Biochemist: One aromatic residue stands out on this target's binding site: a phenylalanine on a strand, with greasy helix residues close by. The target is a Restriction endonuclease type IV Mrr domain-containing protein from Gammaproteobacteria, possibly just one domain of it. The binder is a 64-residue minibinder.

Target sequence: MVPTERALDLVMQVLSRRTFDYSDEKRCQVEIAEHFESLSLNVEREHNFGTGIGVCDFFFPQSGIVVETKAYKSWSKKQVYRQCERYCKQPSVTGLILATGKAQGLPAFIHGKPVRVYQLGRSALQ
Starting binder: NNYLPIKDINGLPKDEGAKKRFAKLSKEEQIEMLEIKLNFQKITPEQMKEISAKIDELEKELKQ

Structure prediction before any mutation:
Amino acid sequence: MVPTERALDLVMQVLSRRTFDYSDEKRCQVEIAEHFESLSLNVEREHNFGTGIGVCDFFFPQSGIVVETKAYKSWSKKQVYRQCERYCKQPSVTGLILATGKAQGLPAFIHGKPVRVYQLGRSALQ
Amino acid sequence: NNYLPIKDINGLPKDEGAKKRFAKLSKEEQIEMLEIKLNFQKITPEQMKEISAKIDELEKELKQ
Repeated sequence: MVPTERALDLVMQVLSRRTFDYSDEKRCQVEIAEHFESLSLNVEREHNFGTGIGVCDFFFPQSGIVVETKAYKSWSKKQVYRQCERYCKQPSVTGLILATGKAQGLPAFIHGKPVRVYQLGRSALQ
Repeated sequence: NNYLPIKDINGLPKDEGAKKRFAKLSKEEQIEMLEIKLNFQKITPEQMKEISAKIDELEKELKQ
């Protein structure tokens, strides 16, 4: 078992191995799911954390890593941050990746959990 | 760039084509693939041991 920050970097590398159509959020989620499936990864789609918390797009149950997608749409940075914060509060979550089609910064840690931003549409630089 | 060894489910590559593709990777790339299998695929305890031993071997070779 590797440390959480290394585990985040491994998922970042997995994401970097193909491009995803991020013009539509549902299409983007389907393509990411197909990519994870093609690699036989143990990942849960639409993982429900319960009432008042939310449903994240992808959850890796072995590591506790969340991957949340925000396709190329008009999302407020505040709304995105609040969603990431809700997930990082959960005891089952060890870290988070925001896969986004627009420029967004996150602090390196949210509630003590390491976070990363994966820029959709950019390769090899992640 | 095709990572067929990752798709060779739940262990080290067994198919001769997959073994050849895996062998063409750098040691760093091999370790990365094996770490992905170890941490994110459903694998048996036997496969865990096999993959971990291979990672250890590769790490020793990198330090030489």

Which binder residues meet that phenylalanine, and what surrounds it?

Structural biologist: It is target F60, and binder F40, near the end of helix 3, lies against it and against target A7, L10 and V11. F40 also shares a backbone-backbone H-bond with target N42. Further back on helix 3, I36 covers L10 and V14, N39 H-bonds to the backbone of V2, and E35 and E32 form salt bridges with R6 and R17. On helix 1, Y3 rests on R17 and I6 on L39. Just past helix 3, Q41 reaches the backbone of L39. The structures are modelled, and every gain, loss or null effect discussed here is a computed estimate, not a measurement.

Biochemist: Take the starting design as the reference. What happens with I6V/F40N, which alters the residue on L39 and the one beside F60?

Structural biologist: The variant is predicted to be strongly deleterious, so the reference stands. The model finds no trustworthy placement for it, so its new contacts are unknown. A likely reason is that polar asparagine suits the greasy surroundings of F60 poorly, though I6V could contribute.

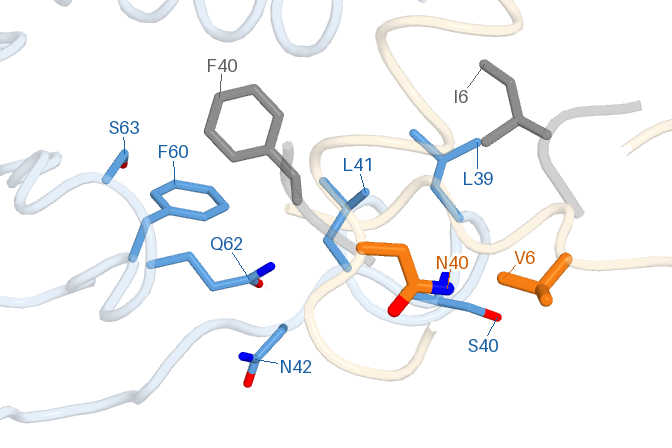
I6V and F40N laid onto the earlier design's pose, near target L39, N42 and F60; old side chains are gray, new ones orange and target residues blue. Here and below, any dashes link polar atoms that lie close in one sampled model; a bond that most other predictions lack is treated as absent in the text.

Biochemist: E35F/F40A keeps both positions nonpolar. E35 starts with a salt bridge to R6 and contact with L10; F40 has the contacts already described.

Structural biologist: Predicted binding is much weaker, and the reference is unchanged. Again the placement is unreliable. Alanine is far smaller than phenylalanine and phenylalanine at 35 has no charge for R6; either loss could matter, and the pair doesn't separate them.

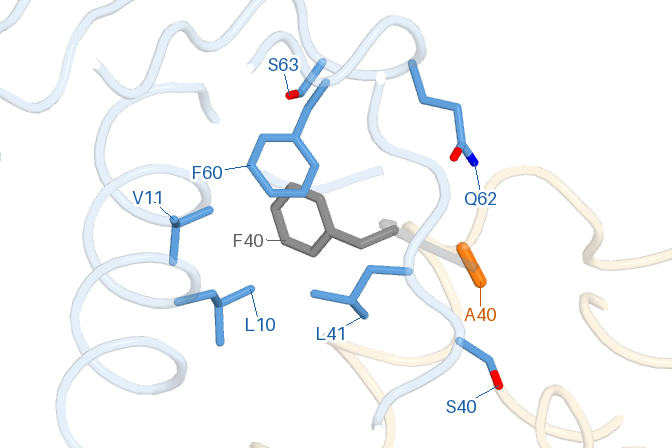
F40A laid onto the earlier design's pose, with target L10, V11 and F60 nearby.

Biochemist: Next is Y3F/L38A. Y3 lies against R17, while L38 on helix 3 has no lasting contact with the target.

Structural biologist: This variant outperforms the reference in silico and replaces it. F3 still rests on R17, and A38 remains out of contact. The listed contacts hardly change at these positions, so they don't explain the gain or say which substitution brings it.

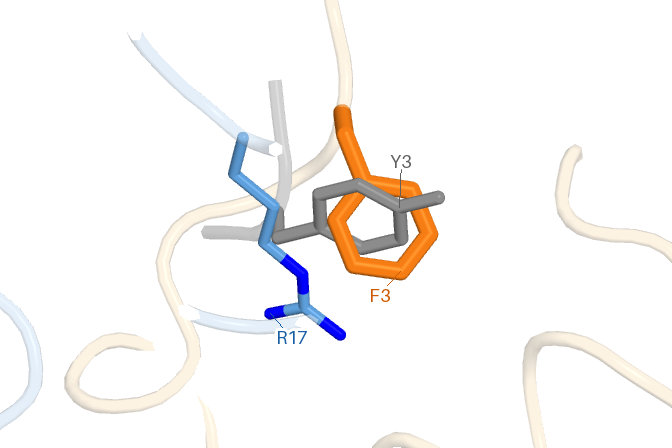
Y3F beside target R17.

Biochemist: From that new reference, consider F3Q/L4M. F3 covers R17; L4 has no lasting target contact.

Structural biologist: It is predicted to be deleterious, and the reference stays. Q3 loses the contact with R17, and M4 gains none. Perhaps glutamine, lacking an aromatic ring, is a poorer partner for R17, but the L4M effect isn't isolated.

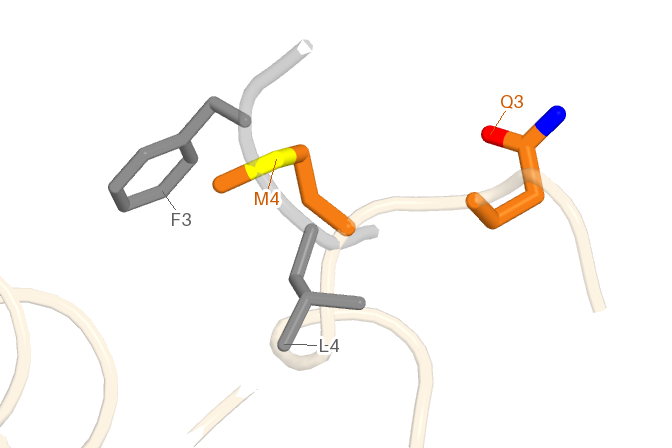
F3Q and L4M, with the old binder laid onto the new pose; no target residue is close enough to be drawn.

Biochemist: E32D/Q41E changes two polar residues. E32 pairs with R17 and touches L10 and Q13. The Q41 side chain H-bonds to the backbone of L39 and rests on S40, while its backbone H-bonds to Q62.

Structural biologist: The variant is predicted to be severely damaging and isn't adopted. No dependable pose emerges. Aspartate keeps the negative charge at 32, whereas Q41E adds one at 41, so the latter is a reasonable suspect, not a proven cause.

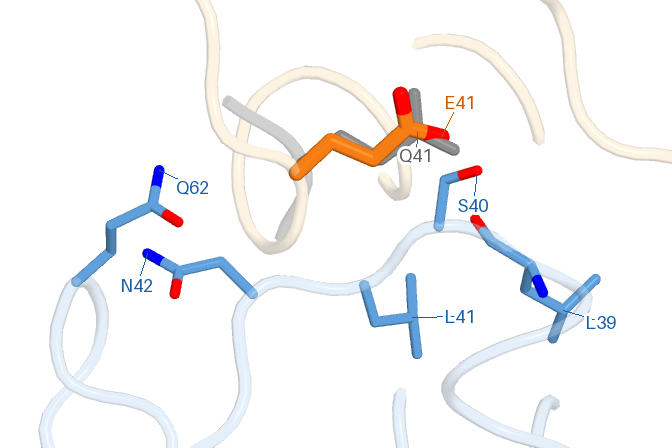
Q41E near target L39, S40 and Q62.

Biochemist: What about K7L/E35Q? K7 lies along S38, and E35 holds its salt bridge to R6 while touching L10.

Structural biologist: It underperforms by a wide margin in silico, so the reference remains. The model can't place it confidently. Neutral glutamine can't form a salt bridge with R6, a plausible contributor, though K7L changes too.

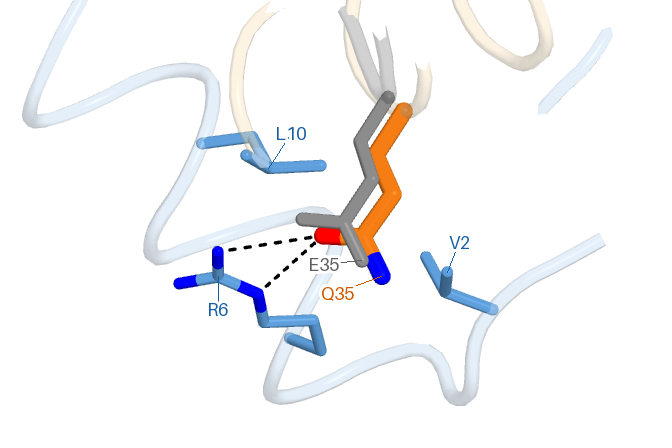
E35Q near target V2, R6 and L10.

Biochemist: F3I/F40G replaces both aromatics. F3 touches R17; F40 now reaches I65 as well as A7, L10, V11 and F60.

Structural biologist: Predicted binding is far weaker, and nothing carries forward. The binding pose is uncertain. Glycine has no side chain to fill the space beside F60, which probably hurts, but F3I is not tested separately.

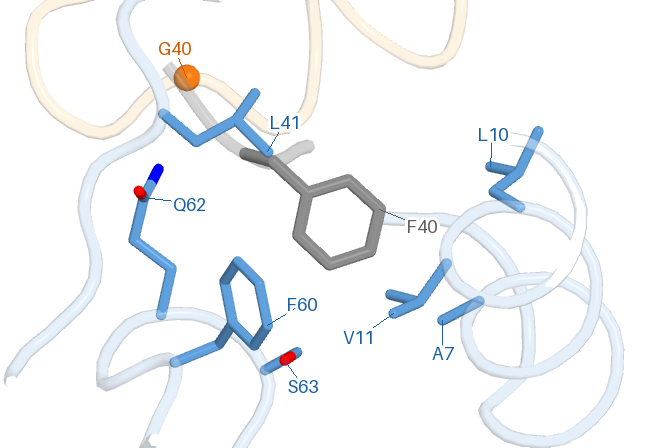
F40G laid onto the earlier design's pose, near target L10, V11 and F60.

Biochemist: Then K7Y/N39M. K7 sits on S38; N39 touches M1 and H-bonds to the backbone of V2.

Structural biologist: It is predicted to be strongly deleterious, leaving the reference in place. There is no reliable pose to read. Methionine lacks the amide that lets N39 H-bond to V2, so that loss may matter; the contribution of K7Y is unknown.

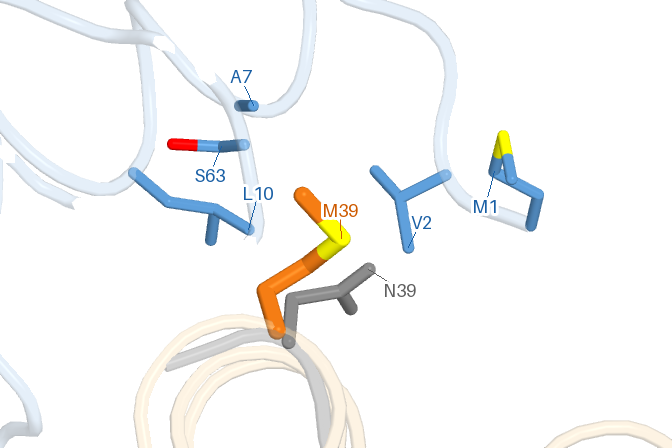
N39M near target M1, V2 and L10.

Biochemist: F40E/Q41T puts an acid among F60, I65 and the helix residues, and shortens the side chain that H-bonds to the backbone of L39.

Structural biologist: The predicted damage is large, and the reference is kept. The modelled placement can't be trusted. A charge in the greasy patch at 40 is the likelier problem, but Q41T could add to it.

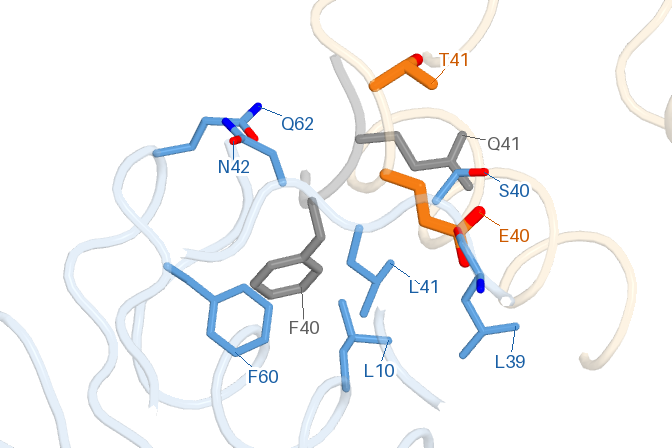
F40E and Q41T laid onto the earlier design's pose, near target L39, F60 and Q62.

Biochemist: Does F3Y/F40N fare differently? It returns tyrosine to the position on R17 and puts asparagine beside F60 again.

Structural biologist: No, it is again predicted to be far worse than the reference, without a settled pose. Asparagine's polarity remains a plausible reason, now with a different partner substitution. The reference holds.

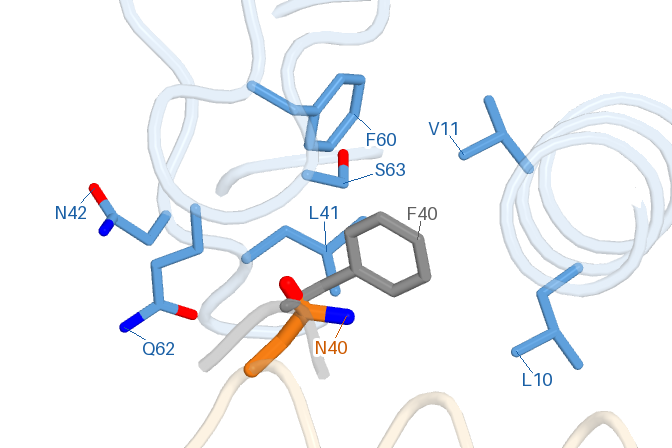
F40N near target L10, N42 and F60.

Biochemist: F3L/I36G trims helix 3. F3 covers R17, and I36 covers L10 and V14.

Structural biologist: The variant is predicted to be highly damaging, so it is dropped. Its contacts can't be assigned with confidence. Glycine gives L10 and V14 no side chain to rest against, a likely cost, though F3L may share the blame.

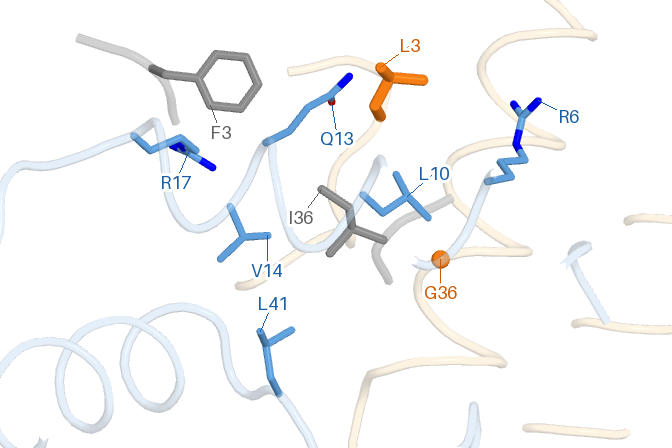
F3L and I36G near target L10, V14 and R17.

Biochemist: In the loop, Q41S/K42L changes the residue that H-bonds to L39's backbone and the one resting on N42.

Structural biologist: Predicted binding is weaker, but the drop is more moderate; the reference stays. S41 H-bonds to the backbone of S40 instead and keeps its own backbone H-bond to Q62. L42 still touches N42, and binder K37 gains an H-bond to L39's backbone. Serine's shorter side chain may be a poorer fit, but the contacts don't settle it.

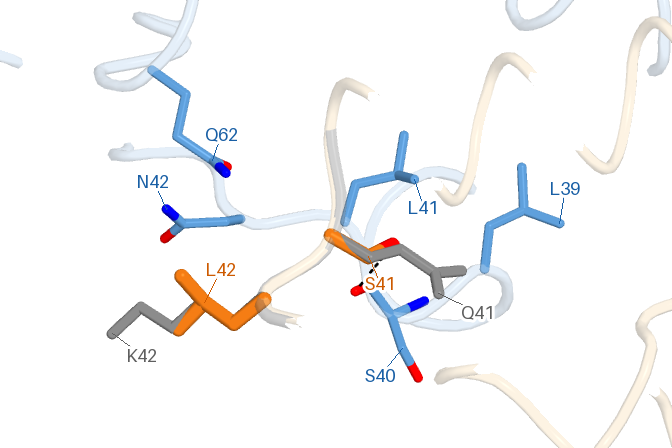
Q41S and K42L near target L39, S40, N42 and Q62.

Biochemist: D8E/E32D swaps acids in both directions. D8 has no lasting target contact; E32 pairs with R17 and touches L10 and Q13.

Structural biologist: This variant is predicted to be advantageous and becomes the reference. D32 now forms a salt bridge with R6 and an H-bond with Q13. E8 touches L39, and its backbone H-bonds to S38 and S40. Binder M33 also reaches R17. The added contacts fit the gain, but the two substitutions aren't separated.

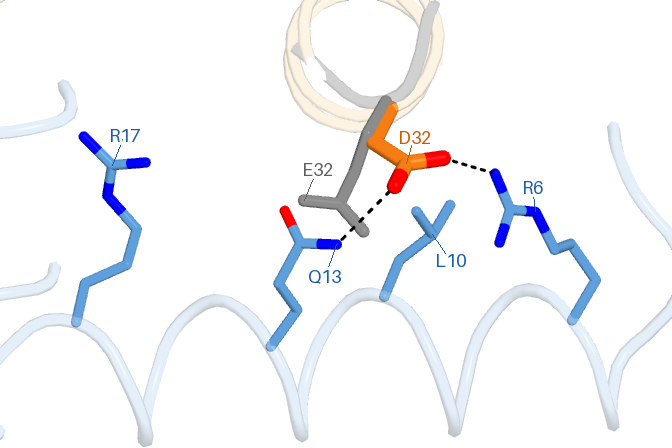
E32D near target R6, Q13 and R17.

Biochemist: On that reference, try K7R/K42P. K7 now pairs with target E37 and touches S38; K42 rests on N42.

Structural biologist: It is predicted to be much worse, and isn't kept. R7 moves to S40 and loses the E37 salt bridge despite keeping its positive charge. P42 only grazes S40 and N42. E35 gains V2, but E8 loses its backbone H-bonds and D32 its packing with Q13. These losses fit the result without identifying the main culprit.

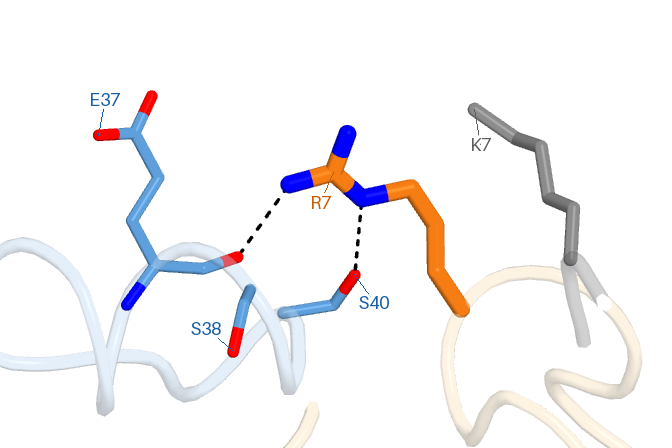
K7R near target E37, S38 and S40, with the old binder laid onto the new pose.

Biochemist: F3Y/K7A follows. F3 makes only marginal contact with R18 and T19 in this reference, while K7 pairs with E37 and touches S38.

Structural biologist: It underperforms the reference in silico, which therefore stays. Neither Y3 nor A7 keeps a lasting contact. I6 gains L39, but E8 loses its backbone H-bond with S38 and M33 loses R17. Alanine can't replace lysine's charge opposite E37, one possible reason.

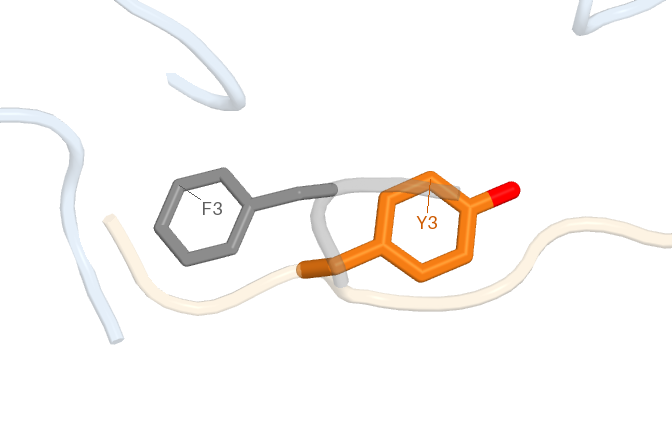
F3Y, with the old binder laid onto the new pose; no target residue is close enough to be drawn.

Biochemist: I36V/A38V is gentler in size. I36 covers L10 and V14; A38 touches nothing on the target.

Structural biologist: Even so, it is predicted to be deleterious, and the reference is retained. V36 keeps both partners and V38 finds none. K7 gains S40, while M33 loses R17. Valine's smaller side chain may cover L10 and V14 less fully, but A38V isn't ruled out.

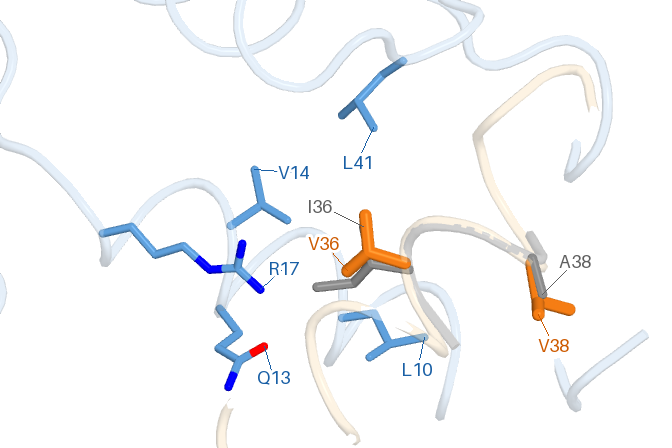
I36V and A38V near target L10, V14 and R17.

Biochemist: E35W/N39M alters the salt bridge to R6 and the H-bond to V2's backbone together.

Structural biologist: Predicted binding falls sharply, with no convincing pose, so the reference survives. Tryptophan has no negative charge for R6, and methionine can't replace the asparagine amide. Both losses are plausible causes.

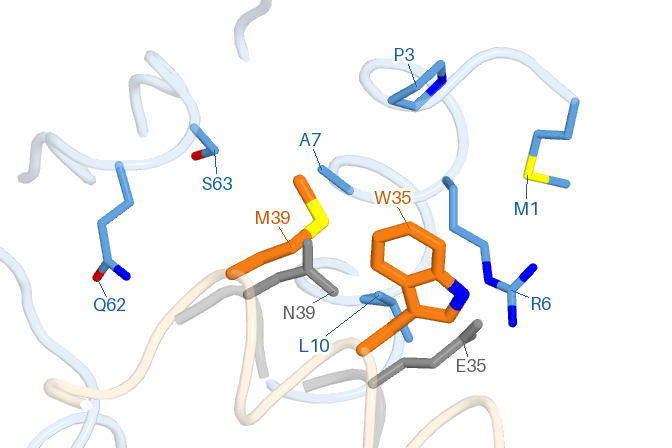
E35W and N39M near target M1, R6 and L10.

Biochemist: E8R/F40H reverses a charge on helix 1 and puts a different ring beside F60. E8 touches L39 and makes backbone H-bonds to S38 and S40.

Structural biologist: It is predicted to be severely deleterious and is set aside. The model doesn't define its contacts reliably. Histidine is aromatic but more polar than phenylalanine, so it may suit the greasy patch less well; E8R remains a confounder.

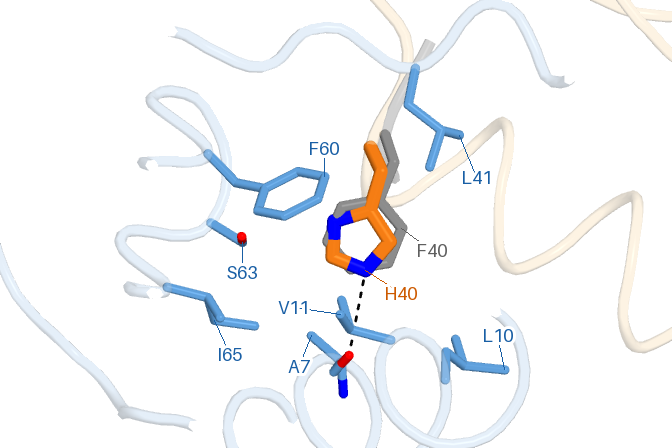
F40H near target L10, V11, F60 and I65.

Biochemist: Last, L4W/P5I. L4 has no lasting target contact, and P5 only brushes R18, H35 and S38.

Structural biologist: It is predicted to be beneficial and replaces the reference. Neither W4 nor I5 holds a direct contact. Instead, N1 H-bonds to R17, and F3 reaches Q13 and V14. K7 loses its E37 salt bridge, and E8 its backbone H-bonds. An indirect shift in helix 1 is possible, but the contacts don't show how the substitutions cause it.

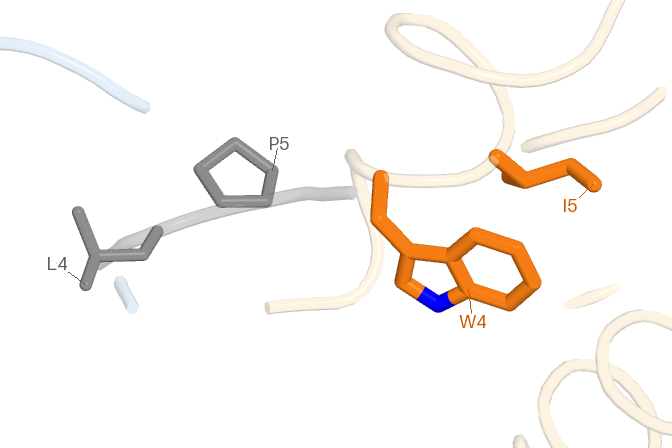
L4W and P5I, with the old binder laid onto the new pose; no target residue is close enough to be drawn.

Biochemist: So which design is the overall best?

Structural biologist: That last variant, carrying Y3F/L4W/P5I/D8E/E32D/L38A relative to the start. It is predicted to be far stronger than the starting design.

Final binder: NNFWIIKEINGLPKDEGAKKRFAKLSKEEQIDMLEIKANFQKITPEQMKEISAKIDELEKELKQ

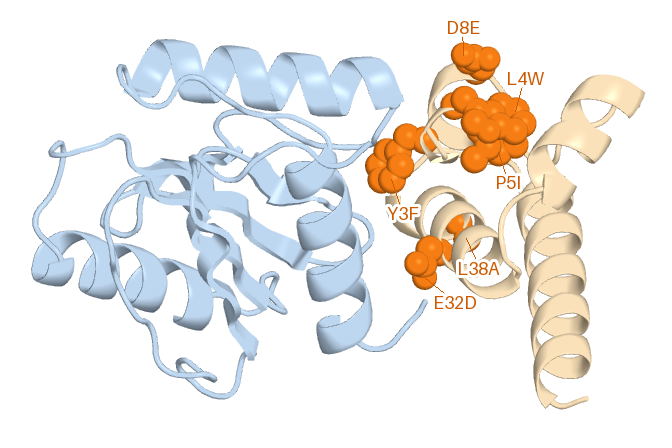
The whole final complex, with the target pale blue, the binder pale orange and the side chains that differ from the start as orange spheres.

Biochemist: What does this target want from a binder?

Structural biologist: The predictions most consistently favor phenylalanine at 40, against A7, L10, V11, F60 and I65. Asparagine, alanine, glycine, glutamate and histidine all accompany large predicted losses, though always beside another substitution. At 36, they favor isoleucine over L10 and V14; glycine's variant falls far, valine's less so.

Biochemist: And the polar positions?

Structural biologist: Keep an acid at 35 for R6, and asparagine at 39 for V2's backbone. Aspartate at 32 can serve R6 and Q13, but its benefit arrives with D8E. Glutamine at 41 is the safest choice for the backbone of L39; serine, threonine and glutamate all appear in weaker variants.

Biochemist: What about helix 1 and the loop end?

Structural biologist: Phenylalanine at 3 suits the final surface of Q13, V14, R17 and L39, while I6 also covers L39. Keep K7 and K42 as cautious defaults, since every variant changing either is predicted to be weaker, but always alongside another substitution. Positions 4, 5 and 38 show that residues without lasting target contact can still accompany gains. Above all, avoid polar or undersized residues beside F60, and avoid losing the negative charge facing R6.